The target was a rhodanese domain-containing protein from Dikarya, with this sequence: MANVSDLKYITVATLREWLKKGKSASNDKFAIVDVRDSDYAGGHIKGCLHFPSGNFYNSLSELKDTLVQRNARDVVIHCAMSQSRAPKAALTFMKETAGLEHPFRVWVLKGGFTKWVMEYGEDSEVTEDYDRRFWDDDY

The starting design was a 71-residue minibinder: MNSFKKRFFKDLVKVLKKIYPNLSEEEIFEELKKLFEENEDFGFYLELTEIMKKEASEEIYEEFEKVFDRY

Predicted starting complex, target first:
């Protein structure tokens, strides 16, 4: 059974390197799953799949099928800050995919999209639909 | 601290103020910041959840969960 000690984290720097190389550290295909809900705005990581956390459990069959179809072995899950929604989604995903013939390595993106956008928001090679005004304090 | 993270902490302070009305918002903020720095990632949420289970009414607990659902 998946528990908190099974959670693994990936940094934004490492994920950026995976995007640039087109493969994970294990030389496998990977996918990025953004679980933001109504706060899915101001940009997103290039190529991410959007599976809102509020319906995540009910979407698991669809997500799993997409990942299998893409032959993705590494799955990076994130929300805005990766403090609650993404870890919960990761635990749910690990629990519901345990024992499948297509095993997954699951990662939570440390710092979530807010960390990503502060570091790489303006890099269009890795960030799509960036909106600087969404992230500015005083615009 | 960026504006998004500041809003996150301000929202949490509002919830905790309902549990601890005799503490100032500044005192609550400093304790939350310390807890955040001492705990990695999901650990911060889990520590707060333990506090909420012991101290919060059902309604306040739901409010706490809604804060984390926005961030």
């Amino acid at each position: 059974m998946a528990n908190v000690s099974d959670l693994k984290y990936i940094t934004v720097a490492t994920l950026r390197e995976w995007l640039k190389k087109g493969k994970s550290a294990s030389n496998d295909k990977f996918a990025i799953v953004d679980v933001r809900d109504s706060d899915y705005a101001g940009g997103h990581i290039k190529g991410c799949l959007h599976f809102p956390s509020g319906n995540f459990y009910n979407s698991l069959s669809e997500l799993k099928d997409t990942l299998v179809q893409r032959n993705a072995r590494d799955v990076v899950i994130h929300c805005a800050m990766s403090q609650s929604r993404a870890p919960k989604a990761a635990l749910t995903f690990m629990k519901e995919t345990a024992g499948l013939e297509h095993p997954f390595r699951v990662w939570v993106l440390k710092g979530g999209f807010t960390k990503w956008v502060m570091e790489y928001g303006e890099d269009s090679e890795v960030t799509e639909d960036y909106d600087r005004r969404f992230w500015d304090d005083d615009y | 601290m960026n504006s998004f993270k500041k809003r996150f902490f301000k929202d949490l302070v509002k919830v905790l103020k309902k549990i601890y009305p005799n503490l100032s918002e500044e005192e609550i903020f400093e304790e939350l910041k310390k807890l955040f720095e001492e705990n990695e990632d999901f650990g911060f949420y889990l520590e707060l959840t333990e506090i909420m289970k012991k101290e919060a009414s059902e309604e306040i607990y739901e409010e706490f969960e809604k804060v984390f659902d926005r961030y």

The site centered on a stretch of the target running from Ala80 to Lys88, a loop leading into a helix. On one side lay Thr114, Met118, Phe134 and Trp135, and on the other Val4, Leu7 and Leu91, with Tyr9 and Lys110 also within the binder's reach. Every structure and outcome described here was computed, and none was measured. In each round, a script made one mutation to the baseline, meaning the best design up to that point.

## Round 1: Asp41

With glycine in place of the binder's Asp41, predicted binding was preserved. The loop aspartate had rested against the target's Tyr9 and Lys110 and formed a salt bridge with the lysine, whereas glycine only grazed Tyr9 and Gln83. That bridge appeared dispensable, as did hydrogen bonds lost at the binder's Ser3 and Tyr71. The baseline stayed as it was.

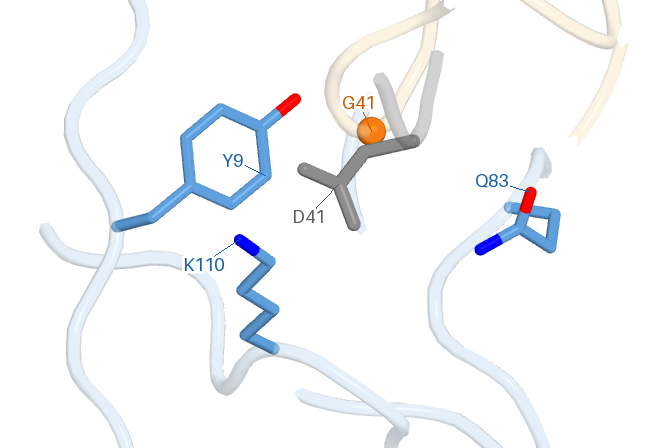
Glycine (orange) in place of Asp41 (gray), with the target's Tyr9, Gln83 and Lys110 in blue. Only one of the repeated predictions is pictured each time, with dashes for its possible hydrogen bonds; the discussion ignores those that don't recur across predictions.

## Round 2: Ser3

The binder bearing alanine in place of Ser3 was predicted to perform like the baseline. In the first helix, serine had touched the target's Asp137 and made a backbone hydrogen bond to it. Alanine barely reached Asp137 and Asp138, suggesting that this polar contact contributed little. The mutation was not kept.

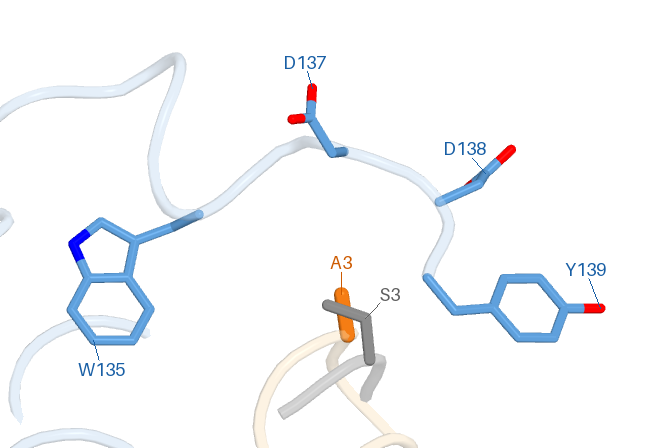
Alanine in place of Ser3, near the target's Trp135, Asp137 and Asp138.

## Round 3: Asp69

In the variant with valine in place of Asp69, the binder's modelled hold was weaker, so aspartate stayed. Both residues, in the fourth helix, made a backbone hydrogen bond to the target's Arg85. Ser3 lost its bond to Asp137, but that loss had been harmless before. One possibility was that a negative charge suited the arginine's surroundings, though no salt bridge was seen.

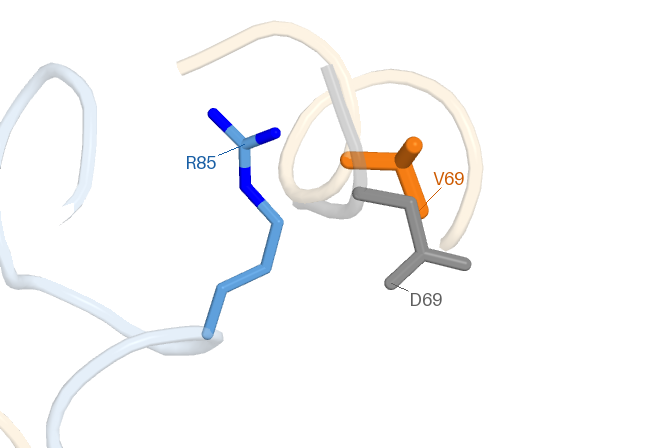
Valine in place of Asp69, beside the target's Arg85.

## Round 4: Tyr45

With tryptophan in place of Tyr45, predicted binding was severely impaired, and the mutation was dropped. From the third helix, tyrosine had lain against the target's Ser84 and Lys88 and hydrogen-bonded to the lysine. The variant could not be placed reliably on the target. Tryptophan is bulkier and lacks the hydroxyl, and either difference could have spoiled the fit.

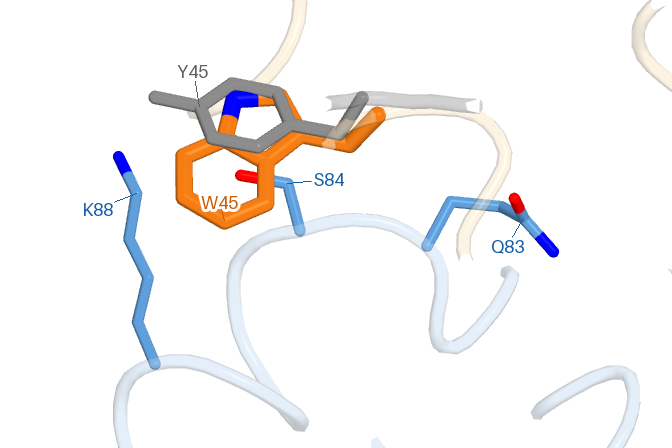
Tryptophan in place of Tyr45, with the target's Gln83, Ser84 and Lys88.

## Round 5: Tyr20

The binder bearing phenylalanine in place of Tyr20 roughly matched the baseline in the predictions and did not replace it. Neither residue made lasting contact with the target from this loop, so the hydroxyl presumably had no part in the interface. Ser3's bond to Asp137 again vanished without apparent cost.

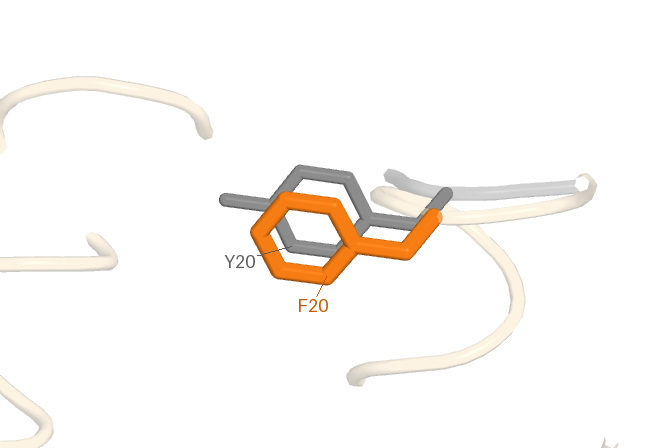
Phenylalanine in place of Tyr20, with no target residue close enough to draw.

## Round 6: Phe68

With threonine in place of Phe68, the binder's computed hold was far weaker. The ring had reached from the fourth helix to cover the target's Gln83 and Ser84, and without it no dependable complex emerged. Even polar residues offer surface for a flat ring to lie on, and threonine was probably too short to do the same. Phenylalanine stayed.

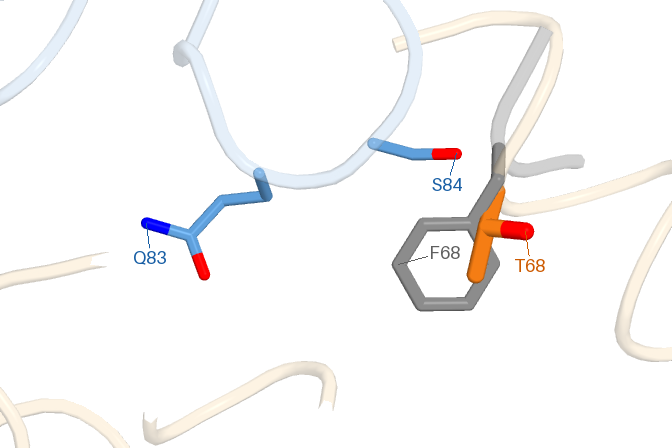
Threonine in place of Phe68, next to the target's Gln83 and Ser84.

## Round 7: Asp69

Predicted binding was impaired with tyrosine in place of Asp69. Tyrosine kept the backbone bond to the target's Arg85, packed against Arg85 and Asp37, and hydrogen-bonded to Asp37. Elsewhere, the binder's Ser3 lost its bond to Asp137 and its Asp41 stopped packing against Lys110. The added contacts did not save the mutation. Like valine, tyrosine removed a negative charge, which may have been their shared problem.

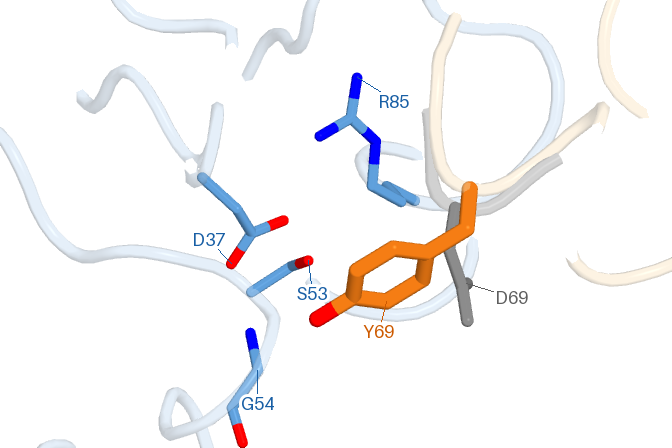
Tyrosine in place of Asp69, with the target's Asp37, Ser53, Gly54 and Arg85.

## Round 8: Phe36

The binder bearing lysine in place of Phe36 was predicted to outperform the baseline. In the second helix, phenylalanine had simply leaned on the target's Gln83, while lysine hydrogen-bonded to it, plausibly a better use of a polar amide. The binder's Phe8 also gained contact with Gln83, although Tyr71 lost a backbone bond to the target's Ala80. Lys36 was carried forward.

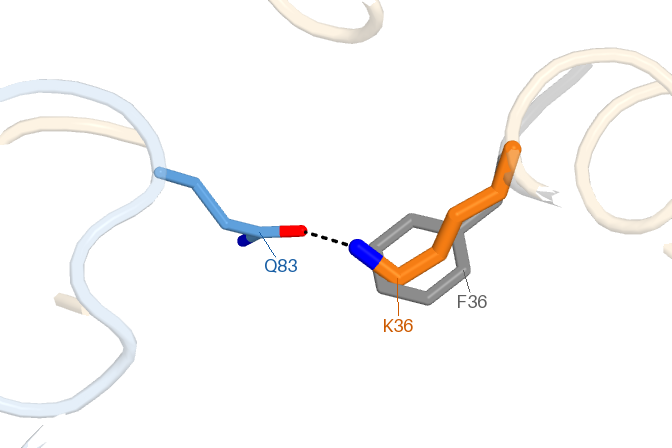
Lysine in place of Phe36, beside the target's Gln83.

## Round 9: Glu40

In the variant with serine in place of Glu40, the predicted hold was much weaker, with no trustworthy binding arrangement. In the baseline, this loop glutamate formed a salt bridge with the target's Lys110. Serine has neither the charge nor the reach for that, so this bridge seemed to matter more than the one from neighboring Asp41. Glutamate stayed.

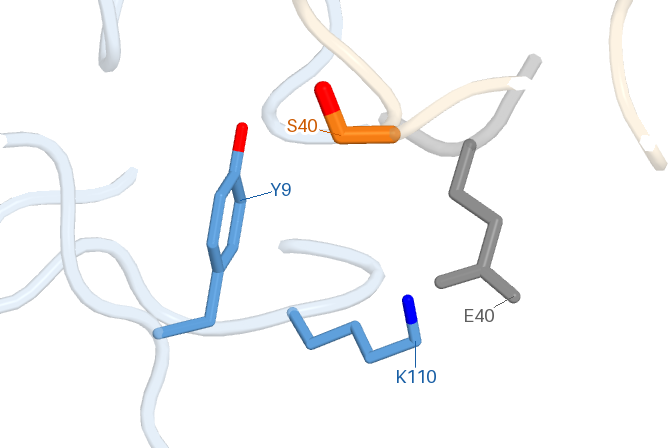
Serine in place of Glu40, with the target's Tyr9 and Lys110.

## Round 10: Asn2

Modelled binding was preserved with glutamine in place of Asn2. Near the start of the binder, asparagine had only brushed the target's Thr114, Met118 and Asp137, and glutamine found no stable partner. The binder's Met1 picked up contacts with Met118 and Trp135, while its Lys5 lost touch with Met81. These shifts may have cancelled out, and the baseline stood.

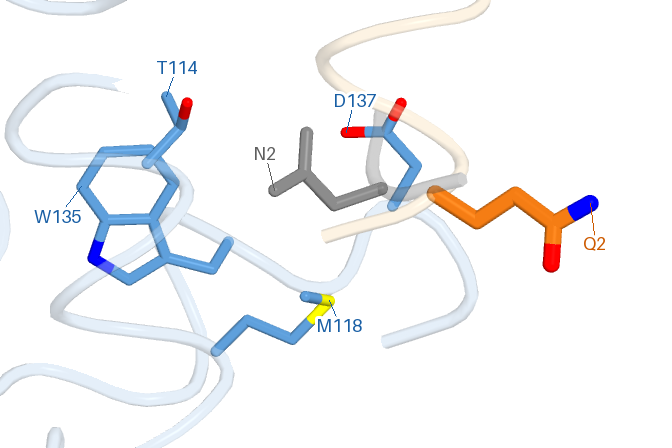
Glutamine in place of Asn2, near the target's Thr114, Met118, Trp135 and Asp137.

## Round 11: Lys5

The binder bearing isoleucine in place of Lys5 beat the baseline in the predictions and became the new one. Both residues packed from the first helix against the target's Met81, so the contacts alone did not explain the gain. A branched hydrocarbon probably suited the greasy methionine better than a flexible, charged side chain did.

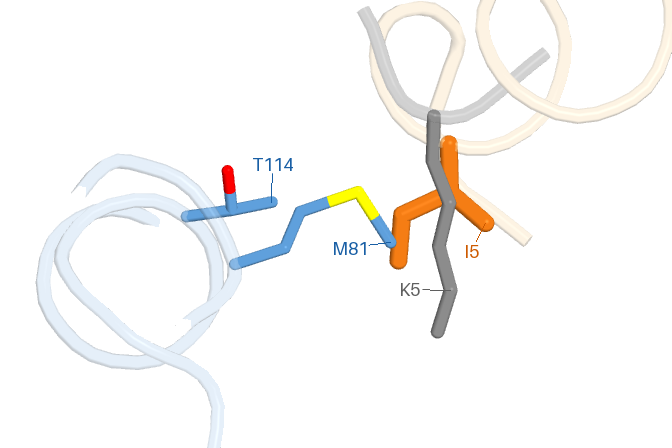
Isoleucine in place of Lys5, with the target's Met81 and Thr114.

## Round 12: Phe8

With leucine in place of Phe8, the binder's expected hold was far weaker, and the mutation was discarded. One helical turn beyond Ile5, phenylalanine had spanned the target's Met81 and Gln83. The leucine variant had no convincing placement. Since leucine is also hydrophobic, the size or flatness of the ring was probably what counted.

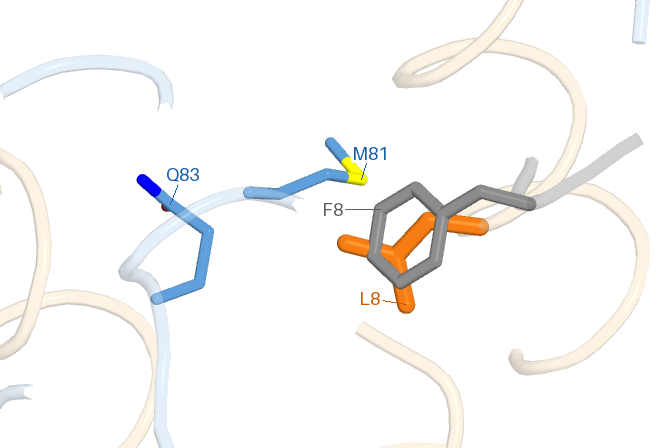
Leucine in place of Phe8, beside the target's Met81 and Gln83.

## Round 13: Asp41

With glutamate in place of Asp41, computed binding was essentially unchanged, and aspartate stayed. The longer side chain still touched the target's Tyr9 and Lys110 but made no salt bridge, and the binder's Ser3 slipped off Asp137. As with glycine, losing this bridge carried no clear penalty.

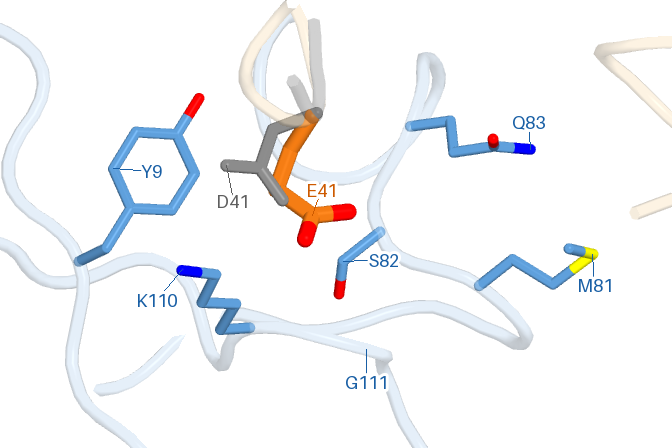
Glutamate in place of Asp41, with target residues including Tyr9, Gln83 and Lys110.

## Round 14: Tyr45

The binder bearing glutamine in place of Tyr45 was predicted to fall far short of the baseline and was set aside. Glutamine can form hydrogen bonds, but it has no ring to lay against the target's Ser84 and Lys88, and no reliable complex resulted. Together with tryptophan, this suggested that the position needed tyrosine's particular combination of shape and hydroxyl.

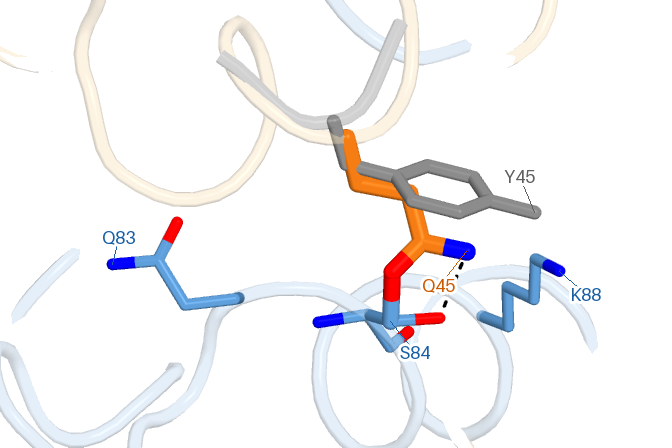
Glutamine in place of Tyr45, with the target's Gln83, Ser84 and Lys88.

## Round 15: Phe4

In the variant with aspartate in place of Phe4, the modelled hold was much weaker. The ring, on the first helix, had nestled among the target's Ala80, Met81, Thr114, Phe134 and Trp135. Aspartate offered only a hydrogen bond to Thr114. The binder's Ser3 and Ile5 also lost their contacts, though Tyr71 regained its bond to Ala80. Putting a small, charged group into a largely hydrophobic pocket was the likely cost, and phenylalanine stayed.

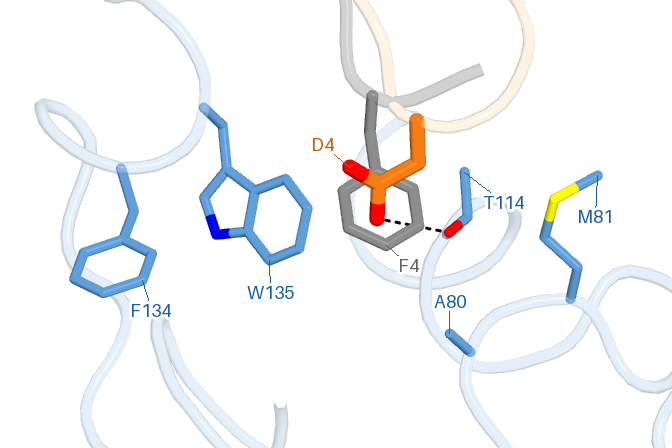
Aspartate in place of Phe4, among the target's Ala80, Met81, Thr114, Phe134 and Trp135.

## Round 16: Leu46

Predicted binding was badly impaired with alanine in place of Leu46, so leucine was retained. It had reached from the third helix to the target's Val4, and the shortened variant could not be positioned with any certainty. A methyl group probably left that hydrophobic contact unfilled, though leucine may also have supported the binder's own fold.

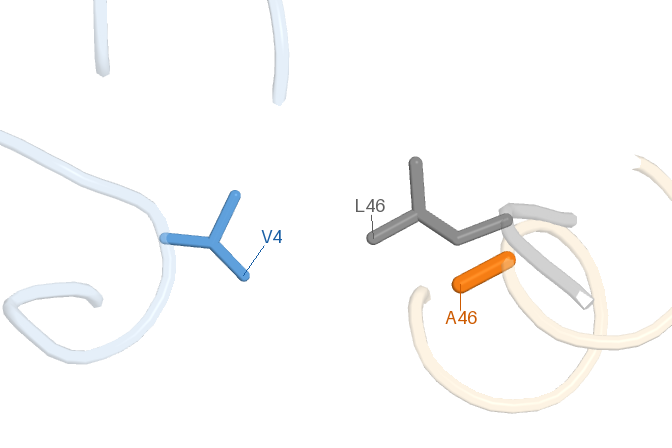
Alanine in place of Leu46, near the target's Val4.

## Round 17: Ile19

The binder bearing valine in place of Ile19 performed like the baseline in the predictions and was not adopted. Neither side chain engaged the target consistently from this part of the first helix, and trimming one carbon apparently made little difference.

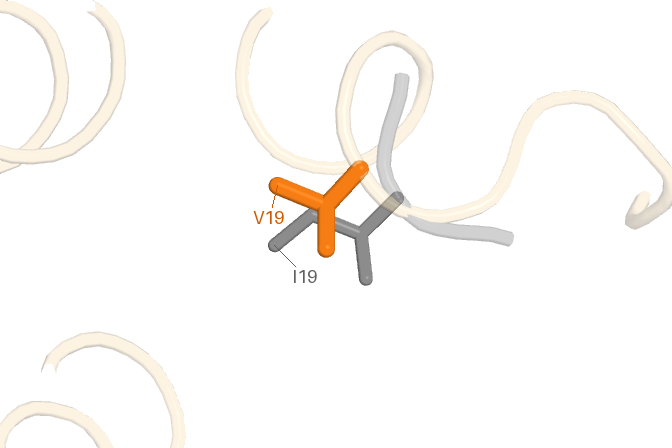
Valine in place of Ile19, with no target residue near enough to show.

## Round 18: Asn2

With leucine in place of Asn2, the binder's predicted hold was stronger. Where asparagine had skimmed the surface, leucine settled against the target's Thr114, Met118 and Trp135. Glutamine had brought no gain here, so nonpolar character seemed to be what this patch rewarded. The binder's Asp41 lost its Tyr9 contact and its bridge to Lys110, consistent with its minor role. Leu2 joined the baseline.

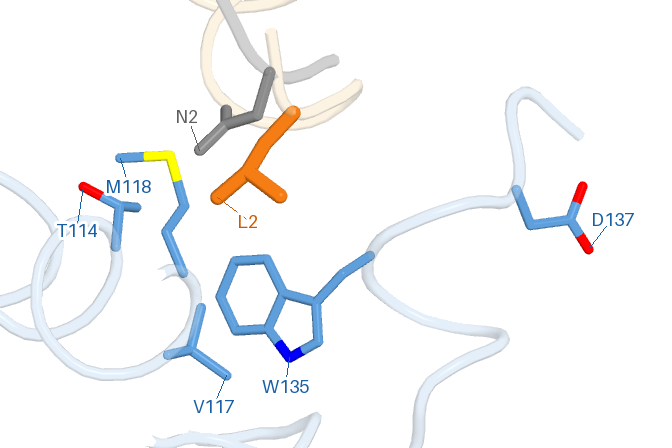
Leucine in place of Asn2, with the target's Thr114, Val117, Met118, Trp135 and Asp137.

## Round 19: Leu35

Computed binding was impaired with isoleucine in place of Leu35, and leucine stayed. Neither residue had steady contact with the target from the second helix. Yet the binder's Leu2 came away from Thr114, Met118 and Trp135, while Met1 moved onto the latter two and Asp41 returned to Tyr9. Isoleucine branches closer to the backbone and may have disturbed the binder's internal packing, but the link to Leu2 was unclear.

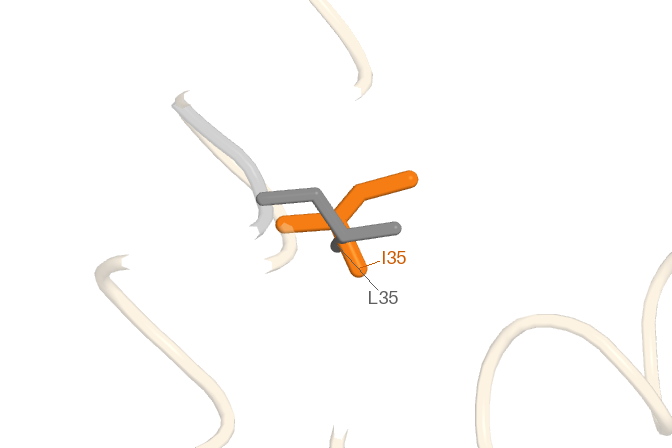
Isoleucine in place of Leu35, with no target residue within drawing range.

## What the predictions favored

The best design overall came from round 18 and had this sequence: MLSFIKRFFKDLVKVLKKIYPNLSEEEIFEELKKLKEENEDFGFYLELTEIMKKEASEEIYEEFEKVFDRY

It carried leucine in place of Asn2, isoleucine in place of Lys5 and lysine in place of Phe36. It was predicted to bind far better than the starting design, with a confidently modelled interface.

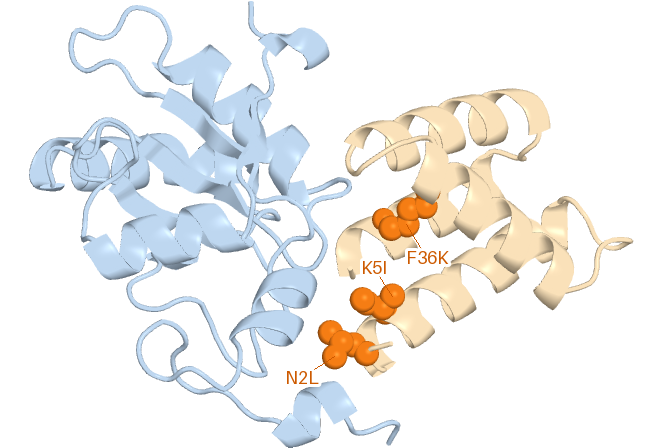
The final complex, with the target in pale blue, the binder in pale orange and the side chains that differ from the start as orange spheres.

The predictions favored a nonpolar cluster at the start of the binder: Leu2 on the target's Thr114, Met118 and Trp135, Phe4 in the adjoining pocket, and Ile5 and Phe8 on Met81. Further along, they favored the rings of the binder's Tyr45 and Phe68 around the target's Ser84, and a full-sized Leu46 against its Val4. The binder's Phe42 sat on the target's Val4, Leu7, Pro87 and Leu91, and its Glu65 paired with Lys88, but neither was tested.

Among polar residues, the predictions preferred Lys36 bonding to the target's Gln83, Glu40 pairing with its Lys110, and Asp69 near its Arg85. Binder positions 3, 19, 20 and 41 tolerated the changes tried. The changes to avoid, by these predictions, were shrinking the interface's hydrophobic side chains, putting a charge in Phe4's pocket, swapping Tyr45 for tryptophan or glutamine, removing the acid at position 40 or 69, and introducing isoleucine at position 35, even though that position made no steady contact with the target.